The target is a bacterial integron gene cassette protein.

Target sequence: MNQAIHFKTSMFDVSKEKENPINPIYGLSLLEWLRKKLEGRIDITEPDAEDWGWFSELEYEGNNYLIGACAFFEKGDDSTSEIEWVFQVHKHRNLKEKLFGQNKMTDSDGCFLFFKGLFDQEPGIKEVGVA

Starting nanobody, numbered sequentially along the chain: EVKLVESGGGLVQPGGSLRLSCAASGFPFPIPRAAWYRQTPGKQRDLVADIAILGRTNYGDSVKGRFTISRDNTKNTVYLQMNSLKPEDTAVYYCTANPNPNRVRPSDAVSWGQGTQVTVSS

Computed backbone of the complex, before any changes:
Amino acid sequence: MNQAIHFKTSMFDVSKEKENPINPIYGLSLLEWLRKKLEGRIDITEPDAEDWGWFSELEYEGNNYLIGACAFFEKGDDSTSEIEWVFQVHKHRNLKEKLFGQNKMTDSDGCFLFFKGLFDQEPGIKEVGVA
Amino acid sequence: EVKLVESGGGLVQPGGSLRLSCAASGFPFPIPRAAWYRQTPGKQRDLVADIAILGRTNYGDSVKGRFTISRDNTKNTVYLQMNSLKPEDTAVYYCTANPNPNRVRPSDAVSWGQGTQVTVSS
């Protein structure tokens, strides 16, 4: 089951993003960009940090999702070069759905395909794939 | 909170095989980079193998060709298949998780398992 989209882009200078206060993980720029790009279309929460990365939340077609972003970047890397990114989608299920195996995320998930299509069409984003 | 649990260690004769497992919880996503390290008493932890979410792998020179790292993202589990085991492979094996896919150094890991003992002796 595919829950990750990967691509390459030089659209973001990740060296300038607010640092994750818990661990040195970069990904905030992509989430901020998505929030602005989709303003008025999809209500995406302001990005927040965890020990595992940067994330935002959204509702899509009646389901709640968590989206995460991670740049293949560490301090000292060339922030002006084309960087590889991983964008991940997690479908939130309530306790009953989990216990009874209901509403599982599928390879044809609408939210996942929406973001895949968005990245496919963005001129500055290249080599889009799924994993 | 990310938690890792290793299993599959044990006692094996030279030339034998073992398969280690590392189950991750507390990650809502597949781990961006996972690694196996090993440590003998009085020594630093050595990188054995690592694997990124996209499947790229790297191996330490002493295990290349004998060990295979793999992952199952649906179970959020990482495996180390160890073949042609030698006495010098005896160590405690640790798995790590790193949400930053470029990080493999021991000091950069955000979570470590408790370790599983592998002993290779006749």

All structures, and all effects of edits on binding, are computed rather than measured.

## Step 1: Positions 102 and 110

When N102R/V110Y is modeled, the complex is stabilized, and this becomes the working design. In the binder's CDR3, N102 rests on target F72 and hydrogen-bonds to its backbone. The longer R102 lies along target F72, F73 and E74 and forms a salt bridge with D77. Binder V110 sits against target N23, whereas Y110 only grazes N23, D51 and W52.

Elsewhere, binder P28 loses its hold on target H90, and binder E1 nears the like-charged target D51. Arginine's fit to an acidic loop plausibly explains the gain, but the paired edits are not separated here.

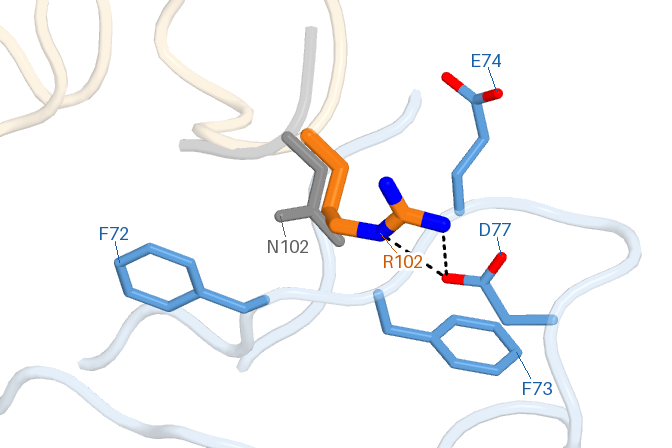
N102R, with the old side chain gray, the new one orange, and target F72, F73, E74 and D77 blue. Only one of the repeated predictions is pictured each time, with dashes for its possible hydrogen bonds; the text follows the consensus of the predictions, so the two can differ.

## Step 2: Position 29

My read on F29T is a large loss in predicted affinity. In CDR1, binder F29 nestles among target W52, L66, I67, G68, Q88 and H90. The variant cannot be placed reliably on the target. Threonine is probably too small and polar to cover this largely hydrophobic patch.

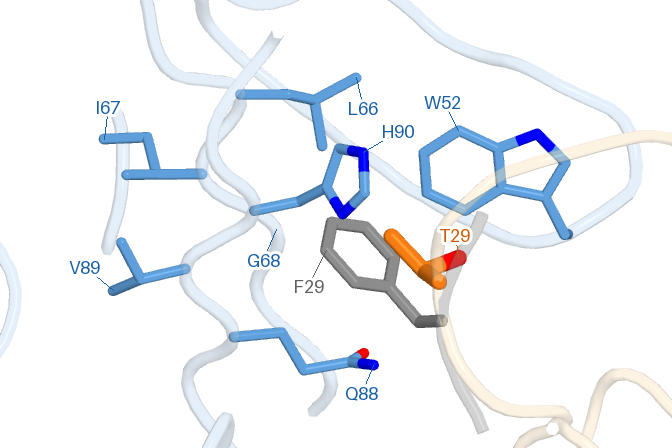
F29T beside target W52, L66, G68, Q88 and H90.

## Step 3: Positions 54 and 101

Binding after L54K/P101D is predicted to be weaker. Binder L54, in CDR2, contacts target H6, F72, E84 and V86, while binder P101 sits on target C70 and F72. Both edits put charges against partly nonpolar surface, where shedding water may be costly. The variant's pose is uncertain, and either edit could be responsible.

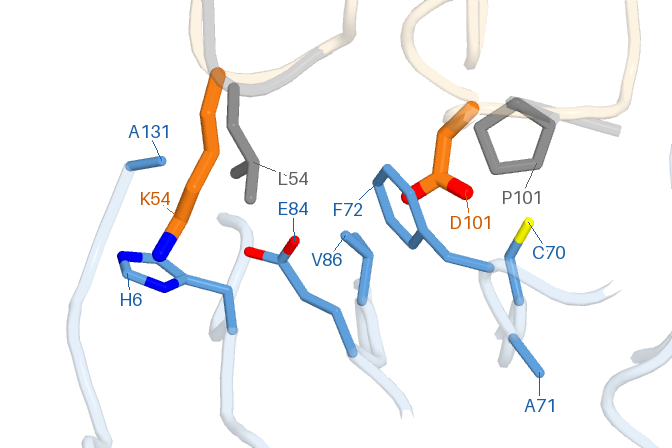
L54K/P101D laid onto the earlier pose, with target H6, C70, F72, E84 and V86.

## Step 4: Positions 99 and 102

With P99V/R102E, the modeled complex is strongly destabilized and has no dependable pose. Binder P99 ordinarily lies against target I25 and W52, and valine may loosen the loop there. Glutamate at binder position 102 gives up the salt bridge to target D77 and could repel both D77 and E74. Either effect may contribute.

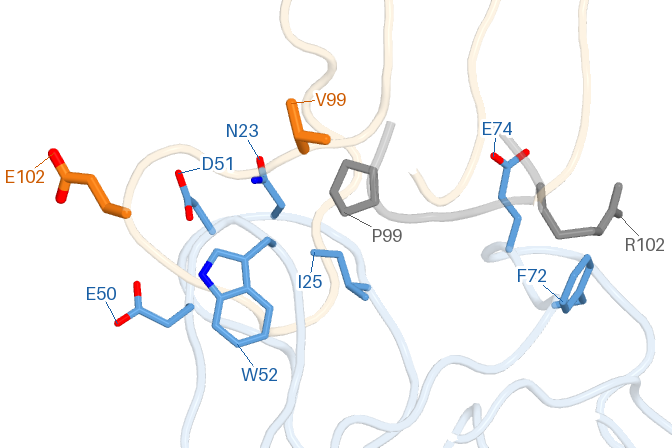
P99V/R102E laid onto the earlier pose, with target I25, W52, F72 and E74.

## Step 5: Positions 56 and 100

I read R56G/N100F as a loss in predicted affinity. Binder R56 pairs with target E84, and binder N100 hydrogen-bonds to the backbone of target P24 and F73. Glycine cannot make the salt bridge, nor can a phenyl ring replace the amide's hydrogen bonds. The variant's own contacts remain unresolved.

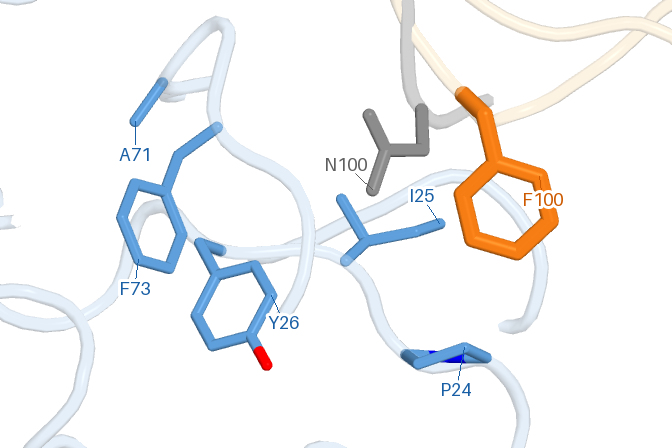
N100F among target P24, I25, Y26, A71 and F73.

## Step 6: Positions 102 and 103

Binding after R102I/R103Y is expected to be weaker. Binder R102 and R103 form salt bridges with target D77 and E74, respectively. No trustworthy pose emerges, but removing both positive charges likely leaves CDR3 less suited to this acidic loop.

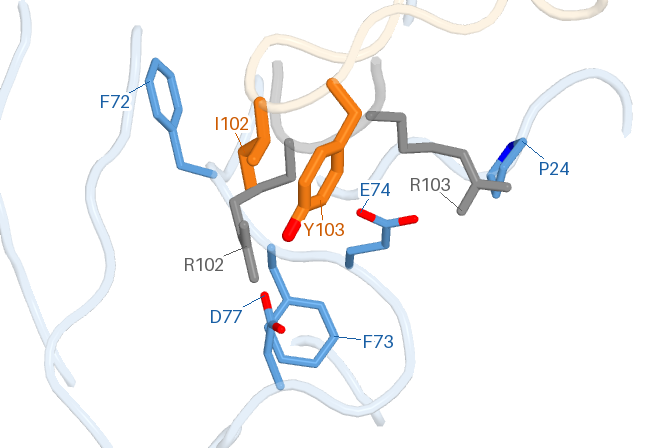
R102I/R103Y near target P24, F72, F73, E74 and D77.

## Step 7: Positions 28 and 29

When P28T/F29M is modeled, the complex is greatly destabilized and its geometry is uncertain. Binder P28 and F29 both touch target W52, with F29 extending across L66, I67 and G68. Methionine is hydrophobic but flexible, and may be a poor substitute for a flat ring. The threonine edit could also contribute.

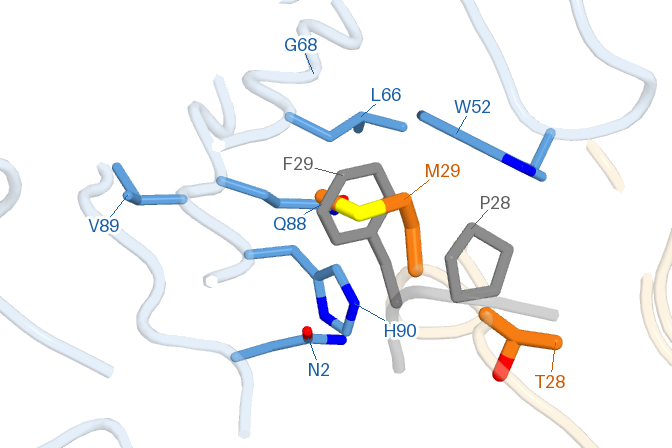
P28T/F29M with target N2, W52, L66, Q88 and H90.

## Step 8: Position 28

For P28D, the prediction points to a loss in affinity. Binder P28 leans on target W52, and no clear placement is found for the aspartate variant. A carboxylate probably suits that aromatic neighbor less well than proline's nonpolar ring does.

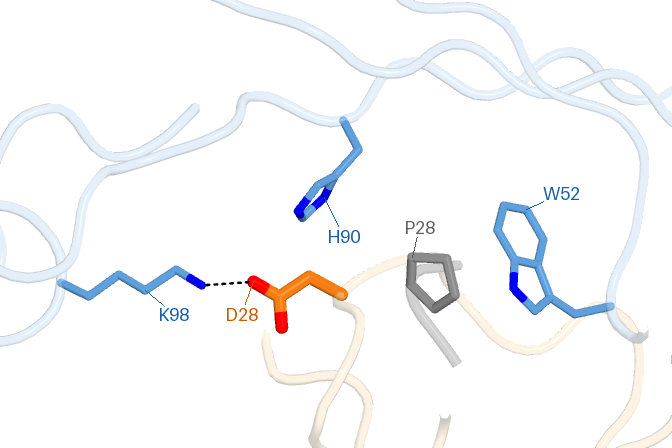
P28D near target W52, H90 and K98.

## Step 9: Positions 29 and 102

Computed binding after F29L/R102Y is weaker. Leucine keeps binder position 29 hydrophobic but removes the aromatic face beside target W52 and L66. Tyrosine at binder position 102 might still lie on target F72, but cannot form the salt bridge to D77. Without a reliable pose, both explanations remain inferences.

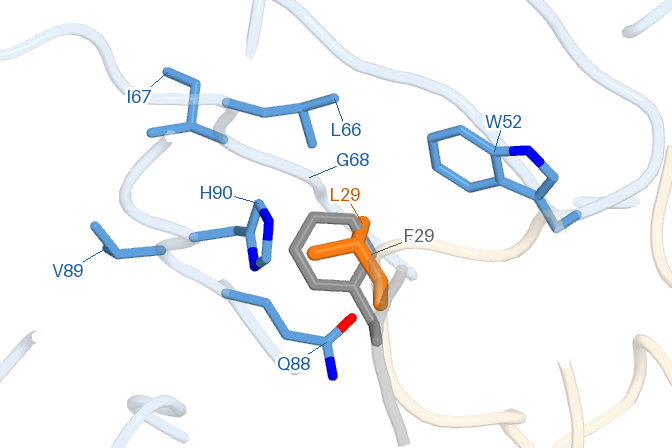
F29L among target W52, L66, G68, Q88 and H90.

## Step 10: Position 30

With P30L, the modeled complex is greatly stabilized, and the edit joins N102R/V110Y in the working design. Before the edit, binder P30 touches target N2, whereas L30 makes a backbone hydrogen bond to target Q88. Binder P28 regains its packing and backbone hydrogen bond with target H90 and also reaches L66. The close approach of binder E1 to target D51 disappears.

The benefit probably comes from how CDR1 is seated. Proline also bonds to target Q88 in the starting design, so leucine may simply make that backbone arrangement easier to adopt.

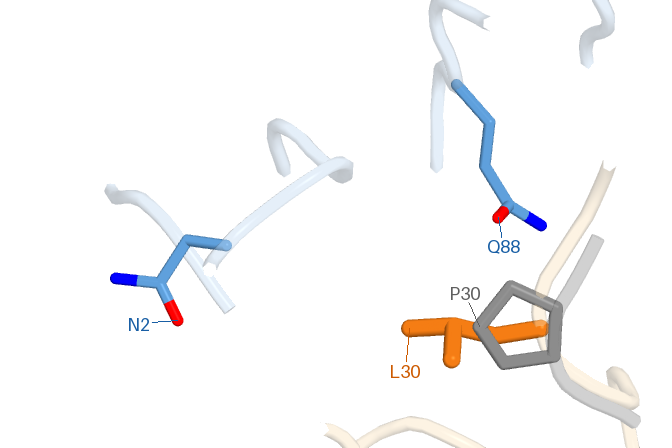
P30L beside target N2 and Q88.

## Step 11: Position 105

My read on R105H is no real difference in predicted affinity, so R105 stays. Binder R105 forms a salt bridge with target E74, while H105 finds no lasting partner. Binder N100 also loses a hydrogen bond to E74, and binder R103 gains contact with target P24. The salt bridge appears dispensable, perhaps because other arginines remain nearby.

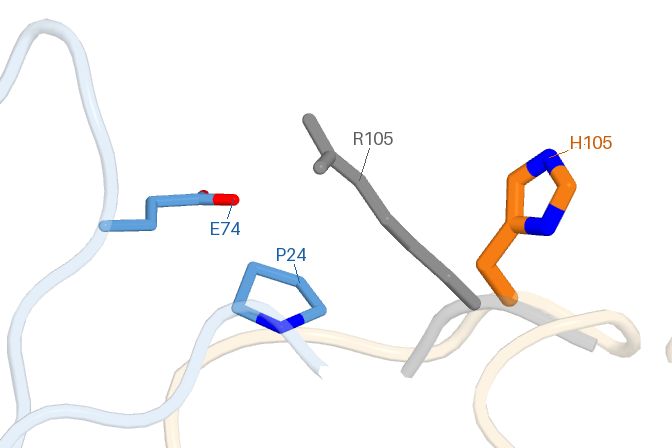
R105H with target P24 and E74.

## Step 12: Position 108

Binding after D108S is predicted to be about the same, and the edit is not kept. Binder D108 rests against target N23 and P24, with a backbone hydrogen bond to N23. Serine preserves that bond and trades the packing for another hydrogen bond to N23, suggesting that the negative charge matters little.

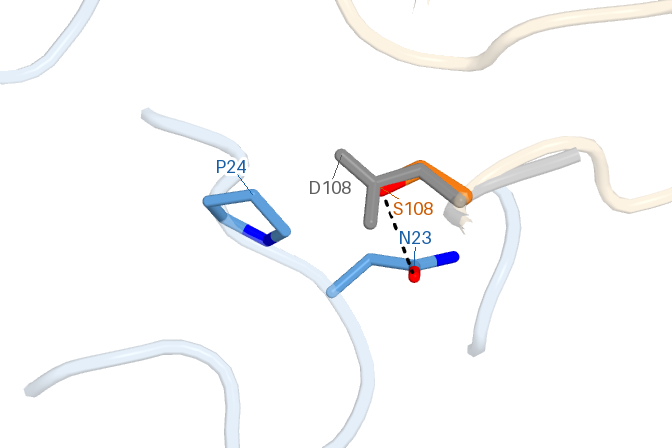
D108S beside target N23 and P24.

## Step 13: Positions 54 and 110

When L54T/Y110V is modeled, the complex is about as stable as before, and the working design is unchanged. Binder T54 keeps leucine's contact with target H6 but not those with F72, E84 and V86. Binder Y110, by now lying on target D51 and W52, gives way to a valine touching N23. New contacts from binder P32 to target C70 and from binder I53 to target A4 may compensate.

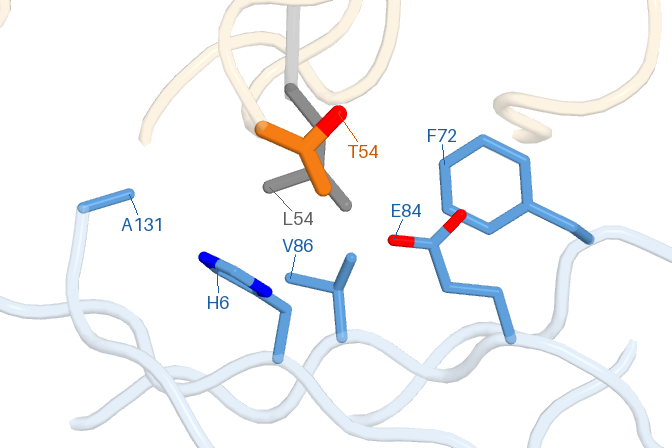
L54T with target H6, F72, E84 and V86.

## Step 14: Positions 101 and 108

I read P101D/D108N as a large loss in computed affinity. Binder P101 fits against target C70, A71 and F72, but D101 ends up beside the like-charged E74. Binder N108 leaves target N23 and P24 to hydrogen-bond with E74. The pose shifts, and binder L54 comes off target F72, E84 and V86.

Both variants containing P101D fare poorly, which casts suspicion on the aspartate, although it is never tested alone.

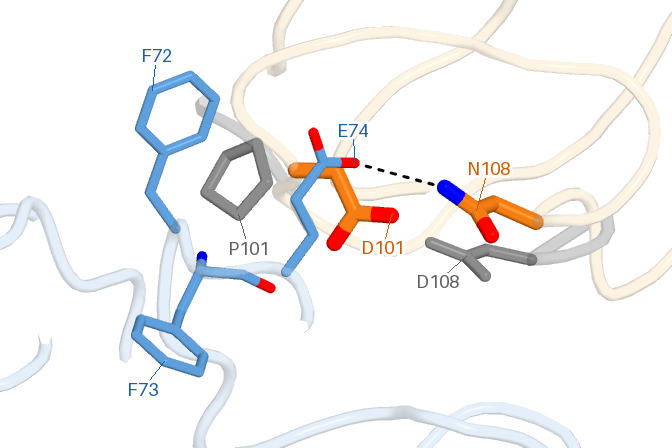
P101D/D108N with the old binder laid onto the new pose, near target F72, F73 and E74.

## Step 15: Positions 56 and 100

Binding after R56G/N100L is expected to be much weaker. Binder R56 now only brushes target E84, so glycine removes little direct contact. Binder L100 lies against target P24, I25 and E74, but lacks asparagine's hydrogen bonds to E74 and to the backbone of P24 and F73. Binder R102 also lifts off target F72 and F73, and binder D108 loses its bond to target N23.

The asparagine probably helps position CDR3, though both of its replacements come paired with R56G.

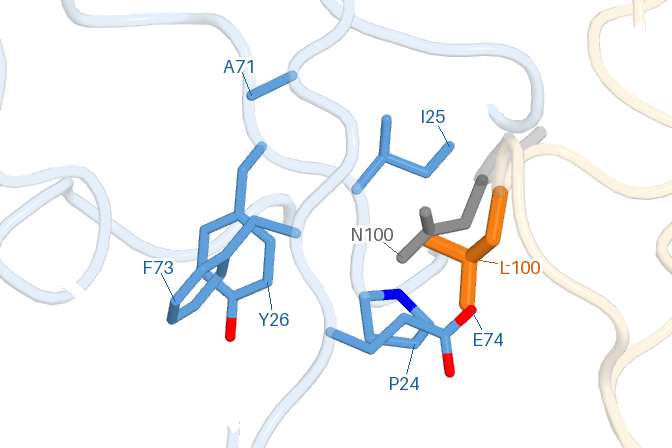
N100L among target P24, I25, F73 and E74.

## Step 16: Positions 28 and 103

With P28H/R103V, the modeled complex is stabilized, and both edits enter the working design. Binder H28 retains proline's contacts with target L66 and H90, including the backbone hydrogen bond to H90. It adds packing against W52 and a backbone hydrogen bond to N2. Binder R103 by now touches target E74 without a salt bridge, and valine preserves that contact. The added CDR1 contacts could explain the gain, but neither edit is isolated.

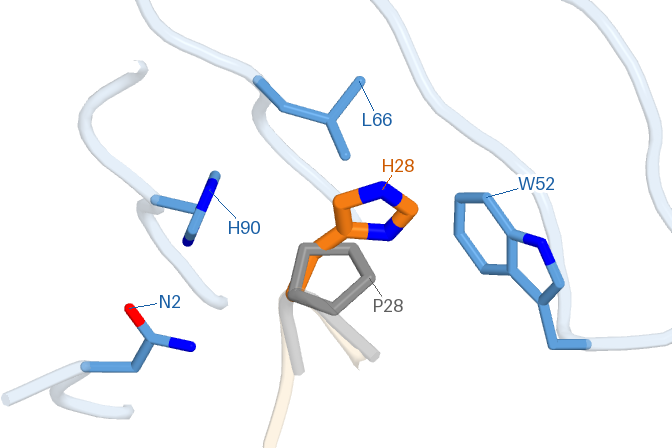
P28H with target N2, W52, L66 and H90.

## What the target wants from a binder

The best design overall carries P28H/P30L/N102R/R103V/V110Y. It is predicted to bind far better than the start, with a confidently modeled interface.

Final sequence: EVKLVESGGGLVQPGGSLRLSCAASGFHFLIPRAAWYRQTPGKQRDLVADIAILGRTNYGDSVKGRFTISRDNTKNTVYLQMNSLKPEDTAVYYCTANPNPRVVRPSDAYSWGQGTQVTVSS

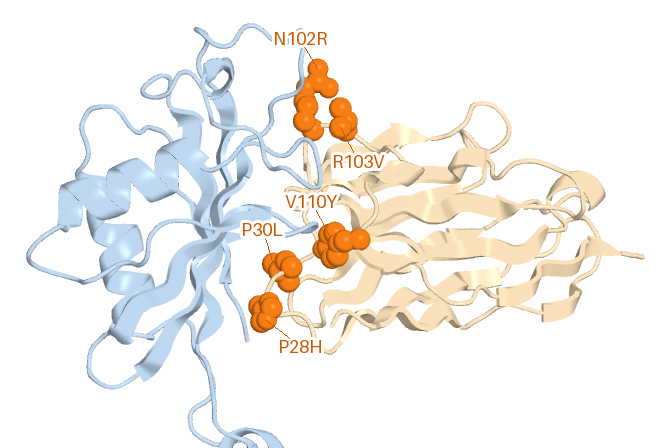
The whole final complex, with the target pale blue, the binder pale orange and side chains that differ from the start as orange spheres.

In CDR1, the predictions favor phenylalanine at position 29, against the target patch around W52 and L66. They prefer leucine to proline at 30, where the backbone bonds to target Q88, and accept histidine or proline at 28, beside target H90.

In CDR3, they favor keeping proline at 99 and 101 for nonpolar packing, asparagine at 100 for hydrogen bonds to the target backbone, and arginine at 102 to reach target D77. Much of this evidence comes from paired edits. Binder positions 54, 103, 105, 108 and 110 appear more tolerant, and the charges at 103, 105 and 108 each seem optional.

The predictions argue against replacing binder F29 with a nonaromatic residue, making position 100 hydrophobic, or placing acidic side chains at 28, 101 or 102.